# Lab notebook: a minibinder for a DUF5615 family PIN-like protein

The surface in play is a patch where two helix segments and several loops of the target meet. The target is a DUF5615 family PIN-like protein from Longimicrobium sp. The binder is a 68-residue minibinder that lays its strands across the patch. Nothing here comes from a bench: the structures and the changes in binding are all predictions.

Target sequence: MRVLLDEQIDQRLRKRFGDEFEVRAVLEVGWAGLKNGALLRAAEREYDVFVTMDRGIPHQQNIPNFQLGIVVVRAKSNRFVDLSLLVPQIEAALRVSKPGTVVYASADGPA

Starting binder sequence: MRKPTEAEARAAMDAIVARHRAERISSNPEYNFDIYRLPDGGLLKIQYDPEDNYVYAEVYPNPERRRQ

Predicted structure:
Amino acid sequence: MRVLLDEQIDQRLRKRFGDEFEVRAVLEVGWAGLKNGALLRAAEREYDVFVTMDRGIPHQQNIPNFQLGIVVVRAKSNRFVDLSLLVPQIEAALRVSKPGTVVYASADGPA
Amino acid sequence: MRKPTEAEARAAMDAIVARHRAERISSNPEYNFDIYRLPDGGLLKIQYDPEDNYVYAEVYPNPERRRQ
């Protein structure tokens, strides 16, 4: 499963996911500065799931029209230590993610 | 352990920007990070935690340079 991490997510998190996930960051692939629509269109060509902390994306974008799953992370902060505690919940959300859908990952589990 | 003051964190962020000759291209006040472009085409992310005044900076090399 090919996973793209949004720019607010600490890139060090890439190494915390199980081997079934091929994880890259927006910043490392040179897509910084793309607006959300253009970013999602670029991501759907090369990735299966986009992971973000931007809660506005499900309301701003017509997600069912994308060939990309969206996981929205609800954490207390974007600090590496805080995001690392949520890795199990993020992985659970990734496993149930489907193209054109949104899944939330938080301490309370996927929603 | 003593956490940095707000002034020390600001000074550290300014020093990082100056050292890298970075130019800010975006700011995210909700998640307290800025993205900068580097002279070589790479990126710099500076993240600030207002609760602890910790500063984290990460350089992302220009992906085009992998082929050079």

The patch is mixed in character. Target Glu7, Asp10 and Glu28 bring negative charge, while target Arg12 and Arg79 bring positive charge. Target Leu27, Val29, Ala32 and Met53 are greasy, and target Gln8, Gln11 and Asn78 are polar but uncharged. The binder meets them mostly with strands 2, 3 and 4 and the loop before strand 2. Each mutant below is compared with the template, meaning the best design so far.

## 1. p.Tyr31Phe and p.Phe33Tyr

On the modelled evidence, I'd call p.Tyr31Phe with p.Phe33Tyr a winner for binding the target. Binder Tyr31, in the loop before strand 2, lies against target Gln8, Met53 and Asn78. Its side chain hydrogen-bonds to the backbone of Met53, and its own backbone bonds to Asn78. Phe31 gives up only the side-chain bond. Binder Phe33, on strand 2, rests on target Glu7 and Gln8; Tyr33 does the same and adds a hydrogen bond to Glu7. That added polar contact may help, but the two substitutions arrive together and neither can be credited alone. Both go into the template.

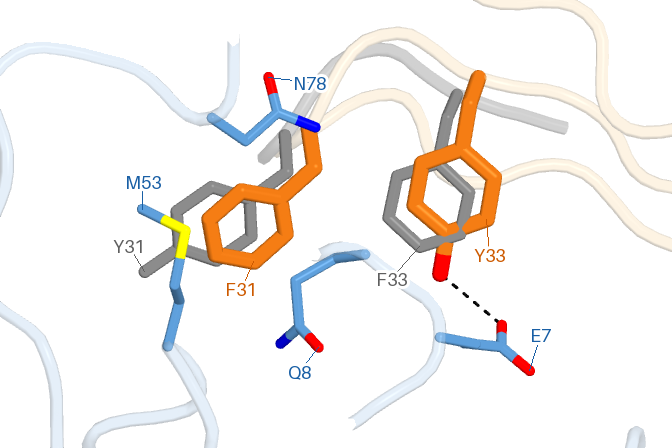
Close-up of p.Tyr31Phe and p.Phe33Tyr, with the old side chains gray, the new ones orange and target residues Glu7, Gln8, Met53 and Asn78 blue. Throughout, dashed lines are the polar contacts of just the one model drawn; the text follows the consensus of the predictions, so the two can differ.

## 2. p.Phe31Asn and p.Glu58Thr

In the event of p.Phe31Asn with p.Glu58Thr, affinity for the target will probably decrease, and by a large amount. In the template, binder Phe31 covers target Gln8, Met53 and Asn78, and binder Glu58, on strand 4, sits near target Asp10, a like charge. The mutant has no placement the model trusts, so there are no new contacts to read. Asparagine is small and polar, probably a poor stand-in for an aromatic ring beside Met53. The pair leaves open how much Thr58 matters. The template stays as it was.

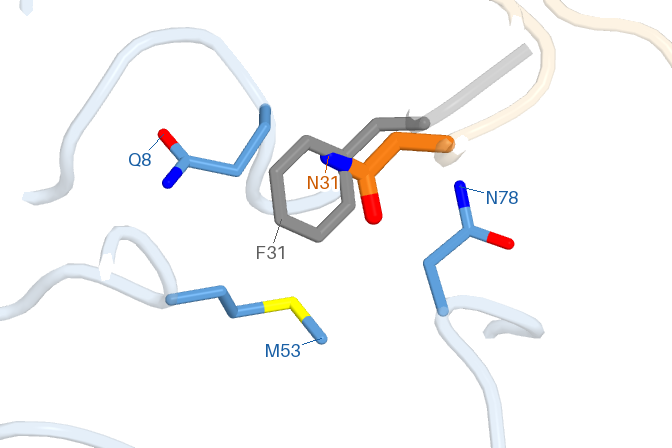
Close-up of p.Phe31Asn, with target residues Gln8, Met53 and Asn78.

## 3. p.Lys45His and p.Tyr56Gln

p.Lys45His with p.Tyr56Gln in the binder is expected to lower affinity for the target. Binder Lys45, on strand 3, hydrogen-bonds through its side chain to the backbone of target Glu7 and Gln8 and lies along Leu27. His45 keeps only the Leu27 contact. Binder Tyr56, on strand 4, bonds to target Arg12 and rests against it, whereas Gln56 holds nothing steadily. Elsewhere, binder Tyr54 lets go of target Arg79. The lost polar contacts plausibly account for the drop, though not for each substitution's share. The template is unchanged.

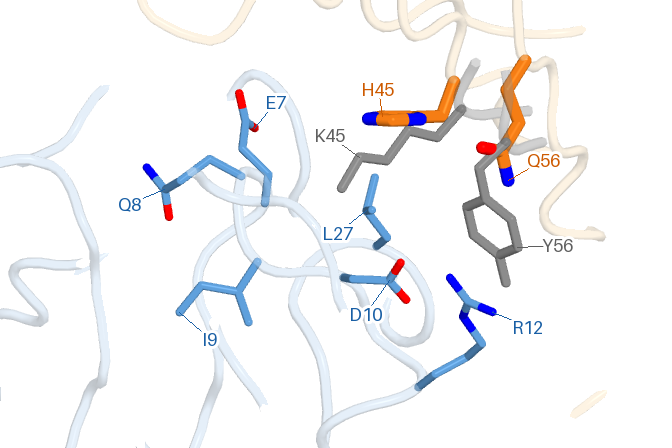
Close-up of p.Lys45His and p.Tyr56Gln, with target residues Glu7, Gln8, Ile9, Asp10, Arg12 and Leu27.

## 4. p.Lys45Glu and p.Tyr60Leu

Adding p.Lys45Glu and p.Tyr60Leu to the binder should make binding much weaker. Binder Lys45 holds the backbone of target Glu7 and Gln8, as before. Binder Tyr60, on strand 4, lies against target Gln11, Leu27 and Glu28. The model cannot settle this mutant on the target, so the new side chains have no reliable contacts. Glu45 would place a negative charge near target Glu7, which probably repels it. Leu60 may also contribute, and the pair does not say how much. The template carries on without either.

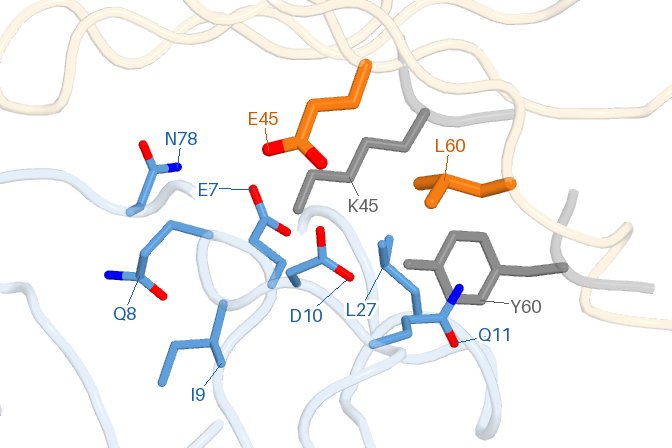
Close-up of p.Lys45Glu and p.Tyr60Leu, with target residues Glu7, Gln8, Ile9, Asp10, Gln11, Leu27 and Asn78.

## 5. p.Tyr60Phe

From the prediction, I'd call p.Tyr60Phe a winner for binding the target. Phe60 rests on the same three target residues as Tyr60: Gln11, Leu27 and Glu28. The differences lie elsewhere. Binder Lys45 gains a hydrogen bond to target Gln11, and binder Gln47, on strand 3, moves its bond from target Asn78 to Asp10. Binder Asp49 now lies against target Arg79, while Tyr54 leaves it, and Glu58 is no longer close to Asp10. This substitution stands alone, so the predicted gain belongs to it. The more greasy ring may suit Leu27, but its direct contacts do not show why it improves. Phe60 joins the template.

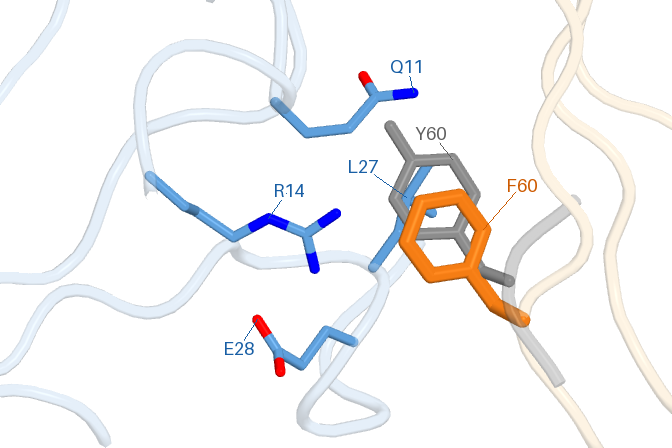
Close-up of p.Tyr60Phe, with target residues Gln11, Arg14, Leu27 and Glu28.

## 6. p.Tyr33His and p.Lys45Ser

In the event of p.Tyr33His with p.Lys45Ser, affinity for the target will probably decrease sharply. Binder Tyr33 hydrogen-bonds to target Glu7 and lies against Glu7 and Gln8. Binder Lys45 bonds to the backbone of target Glu7 and Ile9 and to Gln11, and covers Leu27. No dependable position emerges for the mutant. Serine is short and uncharged, so it probably cannot replace lysine's several contacts. The share due to His33 is unknown. Tyr33 and Lys45 both remain in the template.

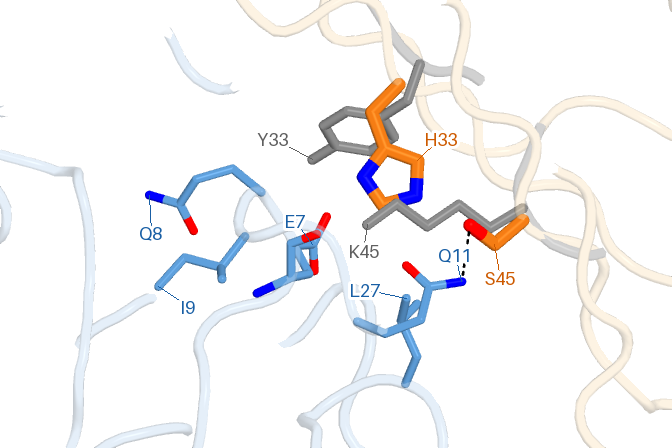
Close-up of p.Lys45Ser and p.Tyr33His, with target residues Glu7, Gln8, Ile9, Gln11 and Leu27.

## 7. p.Gln47Asn and p.Glu58Gln

p.Gln47Asn with p.Glu58Gln in the binder is expected to lower affinity for the target by a wide margin. Binder Gln47 hydrogen-bonds to target Asp10; Asn47, one carbon shorter, keeps no steady contact. Binder Glu58 bonds to target Gln11, lies against it and forms a salt bridge with Arg14. Gln58, having no charge, loses that bridge and bonds to Asp10 instead. The whole binder also shifts, and Lys45 drops its bond to Gln11. With so much moving at once, the loss cannot be pinned on one substitution. The template stands.

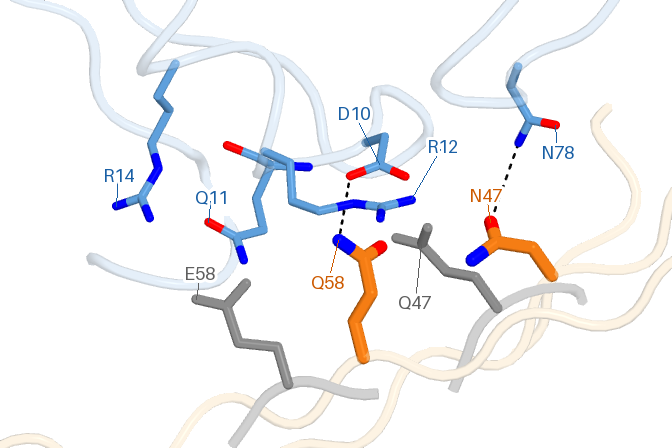
Close-up of p.Glu58Gln and p.Gln47Asn, with target residues Asp10, Gln11, Arg12, Arg14 and Asn78.

## 8. p.Phe31Val and p.Gln47Tyr

Adding p.Phe31Val and p.Gln47Tyr to the binder should make binding far weaker. In the template, binder Phe31 covers target Gln8, Met53 and Asn78 and bonds to Asn78 through its backbone, while Gln47 bonds to target Asp10. The mutant's position on the target is too uncertain to interpret. Valine is greasy but smaller than phenylalanine and has no ring, so it probably covers less of this spot. Tyr47 may share the blame. Neither change is kept.

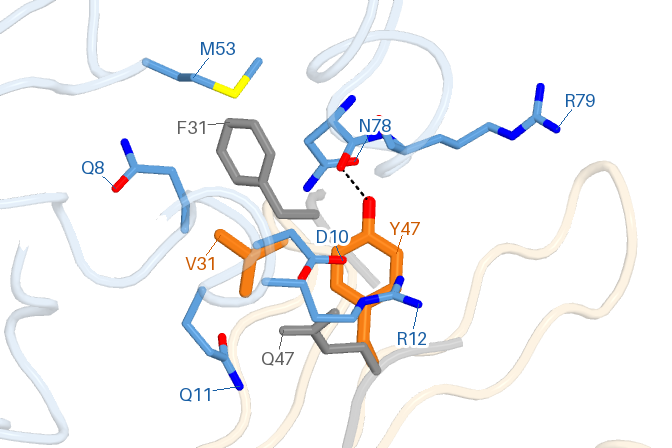
Close-up of p.Gln47Tyr and p.Phe31Val, with target residues Gln8, Asp10, Gln11, Arg12, Met53, Asn78 and Arg79.

## 9. p.Gln47Glu and p.Glu58Leu

By the computed ranking, I'd call p.Gln47Glu with p.Glu58Leu a heavy loser for binding the target. Gln47's hydrogen bond to target Asp10 gives way to Glu47 sitting near that same residue, negative beside negative. Leu58 has no steady contact, so Glu58's bond to target Gln11 and salt bridge with Arg14 both vanish. Binder Lys45 also loses Gln11, and Tyr56 loses Arg12. Binder Glu51 turns its contact with target Arg79 into a salt bridge, but that does not rescue the mutant. Repulsion at Asp10 is a likely part of the cause. The template holds.

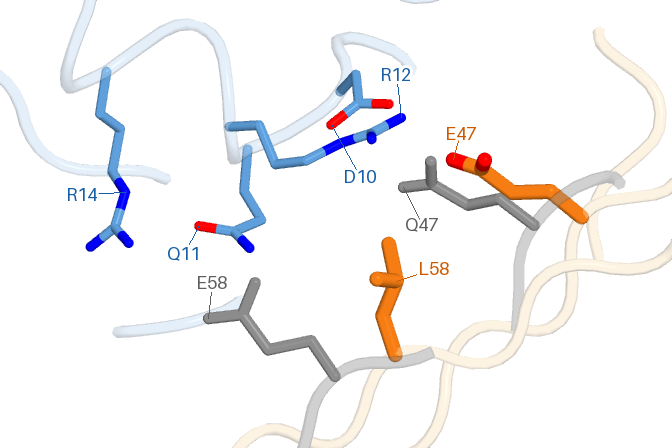
Close-up of p.Gln47Glu and p.Glu58Leu, with target residues Asp10, Gln11, Arg12 and Arg14.

## 10. p.Leu43Ala and p.Tyr56Glu

In the event of p.Leu43Ala with p.Tyr56Glu, affinity for the target will probably increase. Binder Leu43, on strand 3, only grazes target Leu27 and Ala32, and Ala43 does likewise. Binder Tyr56 rests on target Arg12, while Glu56 forms salt bridges with both Arg12 and Arg79, despite sitting near Asp10. Elsewhere, binder Ile25 reaches target Ala32, Arg37 hydrogen-bonds to the backbone of Ala32, and Gln47 returns from Asp10 to Asn78. Phe31's backbone bond to Asn78 and Lys45's bond to Gln11 are lost. Opposite charges meeting at the two arginines probably help, though the pair is untested apart. Ala43 and Glu56 enter the template.

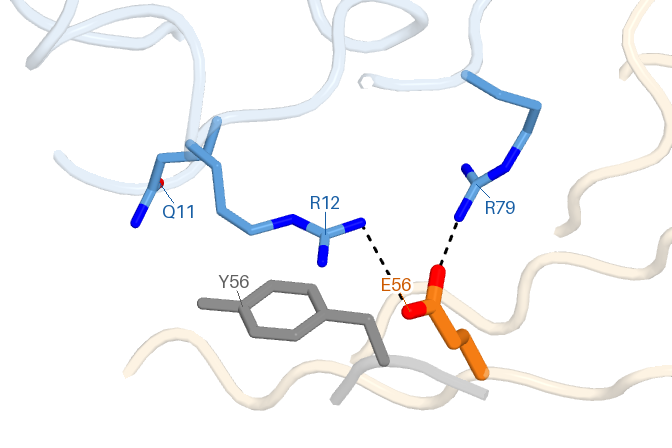
Close-up of p.Tyr56Glu, with target residues Gln11, Arg12 and Arg79.

## 11. p.Lys45Arg and p.Gln47Met

p.Lys45Arg with p.Gln47Met in the binder is expected to lower affinity for the target. Arg45 keeps the positive charge and the Leu27 contact, and bonds to the backbone of target Glu7 and Ile9 where Lys45 bonds to Glu7 and Gln8. Binder Gln47 hydrogen-bonds to target Asn78 and lies against Arg79, but Met47 merely touches Asn78. Phe31 regains its backbone bond to Asn78, and binder Asp52 and Tyr54 both engage Arg79. Methionine's lack of a good hydrogen-bonding group may matter, yet these gains leave the loss only partly explained. The template is kept.

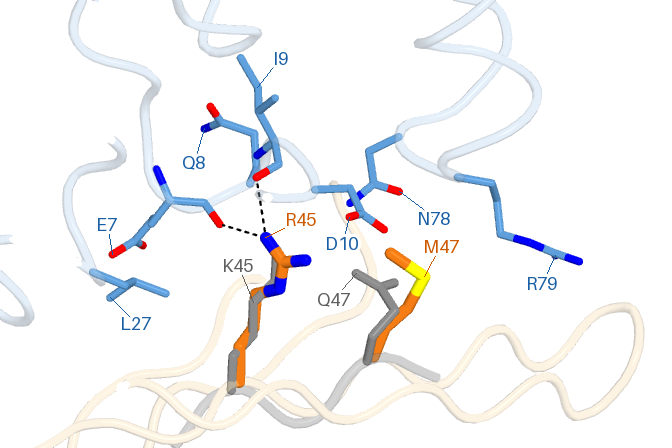
Close-up of p.Lys45Arg and p.Gln47Met, with target residues Glu7, Gln8, Ile9, Asp10, Leu27, Asn78 and Arg79.

## 12. p.Ser26Asn and p.Phe60Asp

Adding p.Ser26Asn and p.Phe60Asp to the binder should make binding much weaker. Binder Ser26, on strand 1, skims target Glu7, and so does Asn26. Phe60 lies against target Gln11, Leu27 and Glu28. Asp60 still touches Leu27 and Glu28 and hydrogen-bonds to Gln11, but it swaps a greasy ring for a negative charge beside Glu28, which is probably unfavorable. Binder Asp52 gains a salt bridge with target Arg79, Glu58 comes close to Asp10, and Ile25 loses Ala32. The template keeps Ser26 and Phe60.

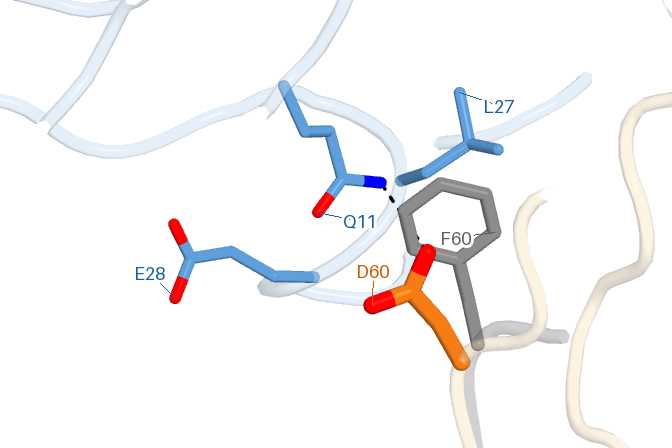
Close-up of p.Phe60Asp, with target residues Gln11, Leu27 and Glu28.

## 13. p.Ile35Val and p.Glu56Asp

On these predictions, I'd call p.Ile35Val with p.Glu56Asp a loser for binding the target. Binder Ile35, on strand 2, lies against target Leu27, and the slightly smaller Val35 still does. Asp56 remains near target Asp10 but loses the salt bridges that Glu56 makes with Arg12 and Arg79. Aspartate has the same charge on a shorter side chain, so reach is the likely difference. Val35 may add to the loss. Neither moves forward.

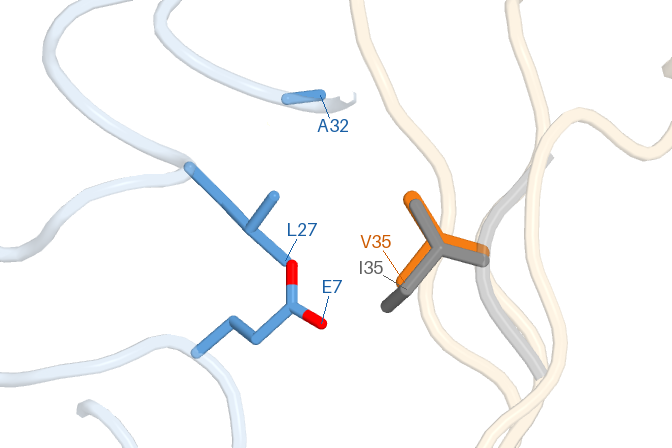
Close-up of p.Ile35Val, with target residues Glu7, Leu27 and Ala32.

## 14. p.Asn32His

In the event of p.Asn32His, affinity for the target will probably stay put. Binder Asn32, at the beginning of strand 2, has no steady contact with the target, and His32 has none either. With nothing gained or lost at the interface, a flat result is what one would expect. The template keeps Asn32.

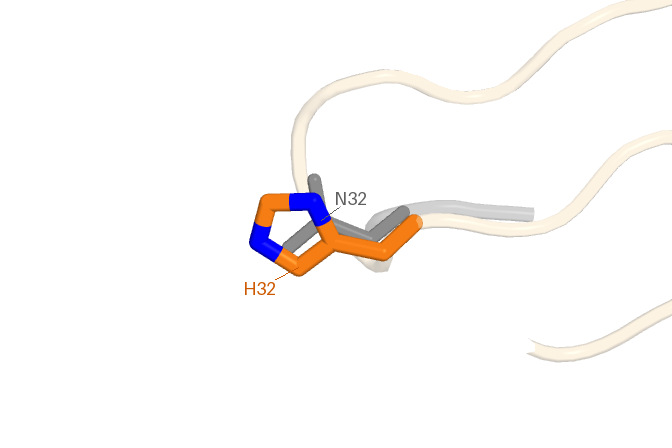
Close-up of p.Asn32His, with no target residue close enough to be drawn.

## 15. p.Phe31Ile and p.Arg37Gln

p.Phe31Ile with p.Arg37Gln in the binder is expected to lower affinity for the target severely. Binder Phe31 lies against target Gln8, Met53 and Asn78, while Arg37, on strand 2, hydrogen-bonds through its side chain to the backbone of Ala32. The model offers no believable placement for the mutant. Isoleucine is greasy but not aromatic, so the spot probably wants a ring and not just any oily side chain. Gln37 could equally be involved. The template is untouched.

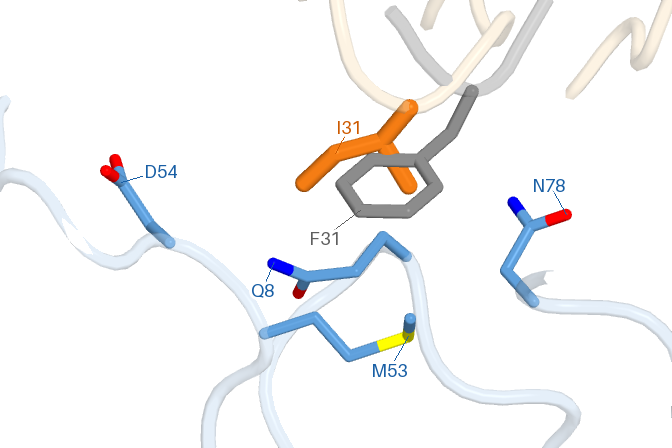
Close-up of p.Phe31Ile, with target residues Gln8, Met53, Asp54 and Asn78.

## 16. p.Ile25Tyr and p.Glu56Gln

Adding p.Ile25Tyr and p.Glu56Gln to the binder should make binding considerably weaker. Binder Ile25, on strand 1, rests on target Ala32, and the bulkier Tyr25 moves to Gly33. Gln56 only brushes target Asp10 and Arg12. Being uncharged, it cannot form Glu56's salt bridges with Arg12 and Arg79, a likely part of the loss. Binder Asp52 picks up a salt bridge with Arg79, without enough predicted benefit to compensate. Ile25 and Glu56 stay.

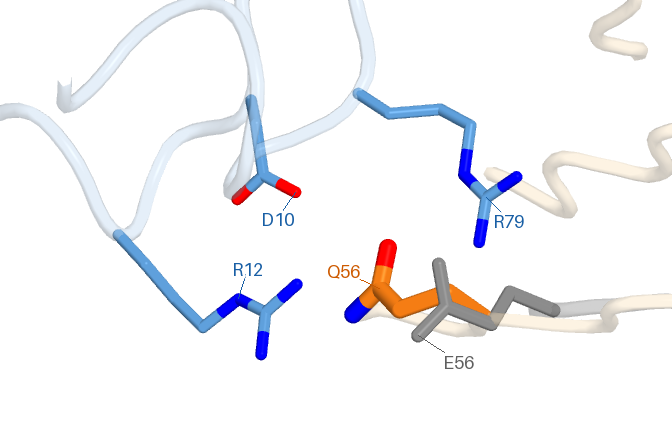
Close-up of p.Glu56Gln, with target residues Asp10, Arg12 and Arg79.

## 17. p.Ser27Thr and p.Glu58Thr

As modelled, I'd call p.Ser27Thr with p.Glu58Thr a winner for binding the target. Binder Ser27, on strand 1, has no steady contact with the target, and neither does Thr27. Binder Glu58 lies against target Gln11, while Thr58 hydrogen-bonds to it. A small polar side chain probably suits this neutral partner, though Thr27 could have an indirect effect. Thr58 also appears in the losing mutant with Asn31, so it need not have caused that loss. Both substitutions go into the template.

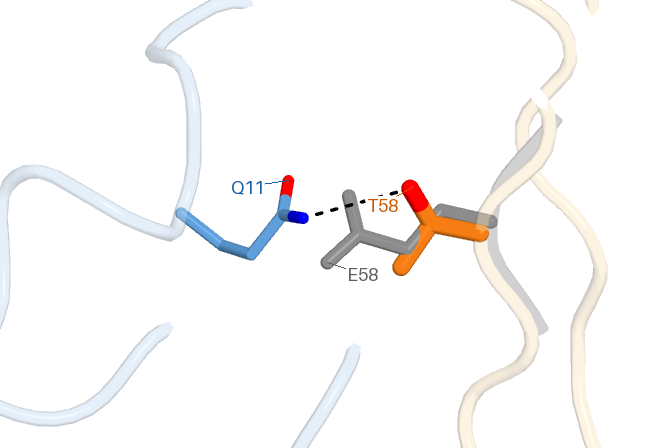
Close-up of p.Glu58Thr, with target residue Gln11.

## 18. p.Glu56Leu and p.Arg66Gln

In the event of p.Glu56Leu with p.Arg66Gln, affinity for the target will probably decrease. Leu56 just skims target Asp10 and Arg12, and with no charge it cannot keep Glu56's salt bridges to Arg12 and Arg79, which likely hurts. Binder Arg66, on helix 2, grazes target Glu28, and Gln66 holds nothing steadily. Phe31 regains its backbone bond to Asn78 and Lys45 its bond to Gln11. Gln47 trades Asn78 and Arg79 for Asp10. The template again stays as it was.

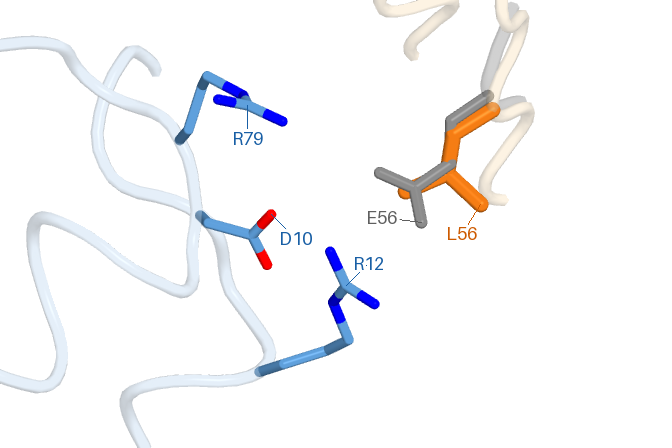
Close-up of p.Glu56Leu, with target residues Asp10, Arg12 and Arg79.

## The best design

The best design is the mutant with Thr27 and Thr58, built on Phe31, Tyr33, Ala43, Glu56 and Phe60. It is predicted to bind far better than the starting design, with a confidently modelled interface.

Final binder sequence: MRKPTEAEARAAMDAIVARHRAERISTNPEFNYDIYRLPDGGALKIQYDPEDNYVEATVFPNPERRRQ

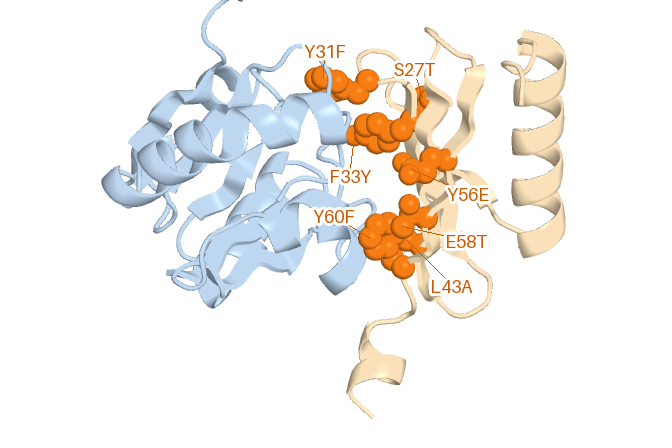
The whole final complex, with the target pale blue, the binder pale orange and the side chains that differ from the start as orange spheres.

## What this target wants from a binder

The predictions favor aromatic rings at two binder positions. Position 31 faces target Gln8, Met53 and Asn78. Phenylalanine serves there, while asparagine, valine and isoleucine all appear in heavily losing pairs. Position 60 covers target Gln11, Leu27 and Glu28. Phenylalanine beats tyrosine there in a clean single test, and the pairs with leucine or aspartate lose badly.

Position 56 favors a negative charge with enough reach for target Arg12 and Arg79. Glutamate gains, though alongside Ala43, while aspartate, glutamine and leucine lose those bridges in losing pairs. Position 45 favors lysine, which holds the backbone around target Glu7 and lies along Leu27. Histidine, glutamate, serine and arginine all sit in losing pairs, but arginine keeps similar contacts, so its partner Met47 may be to blame.

Position 47 favors glutamine, a neutral polar side chain that can bond to target Asn78 or Asp10. Asparagine, tyrosine, glutamate and methionine all lose in company. Threonine at 58 bonds to target Gln11 in a winning pair, and tyrosine at 33 bonds to Glu7 in another. Ile25, Ile35 and Arg37 are best left alone, since changes there occur only in losing pairs. Position 32 tolerates histidine because it touches nothing.

The things to avoid are extra negative charge near target Glu7, Asp10 or Glu28 unless an arginine is there to answer it, small or ringless side chains at 31, and uncharged ones at 56. Most of these lessons rest on paired changes, so single substitutions would be the way to test them.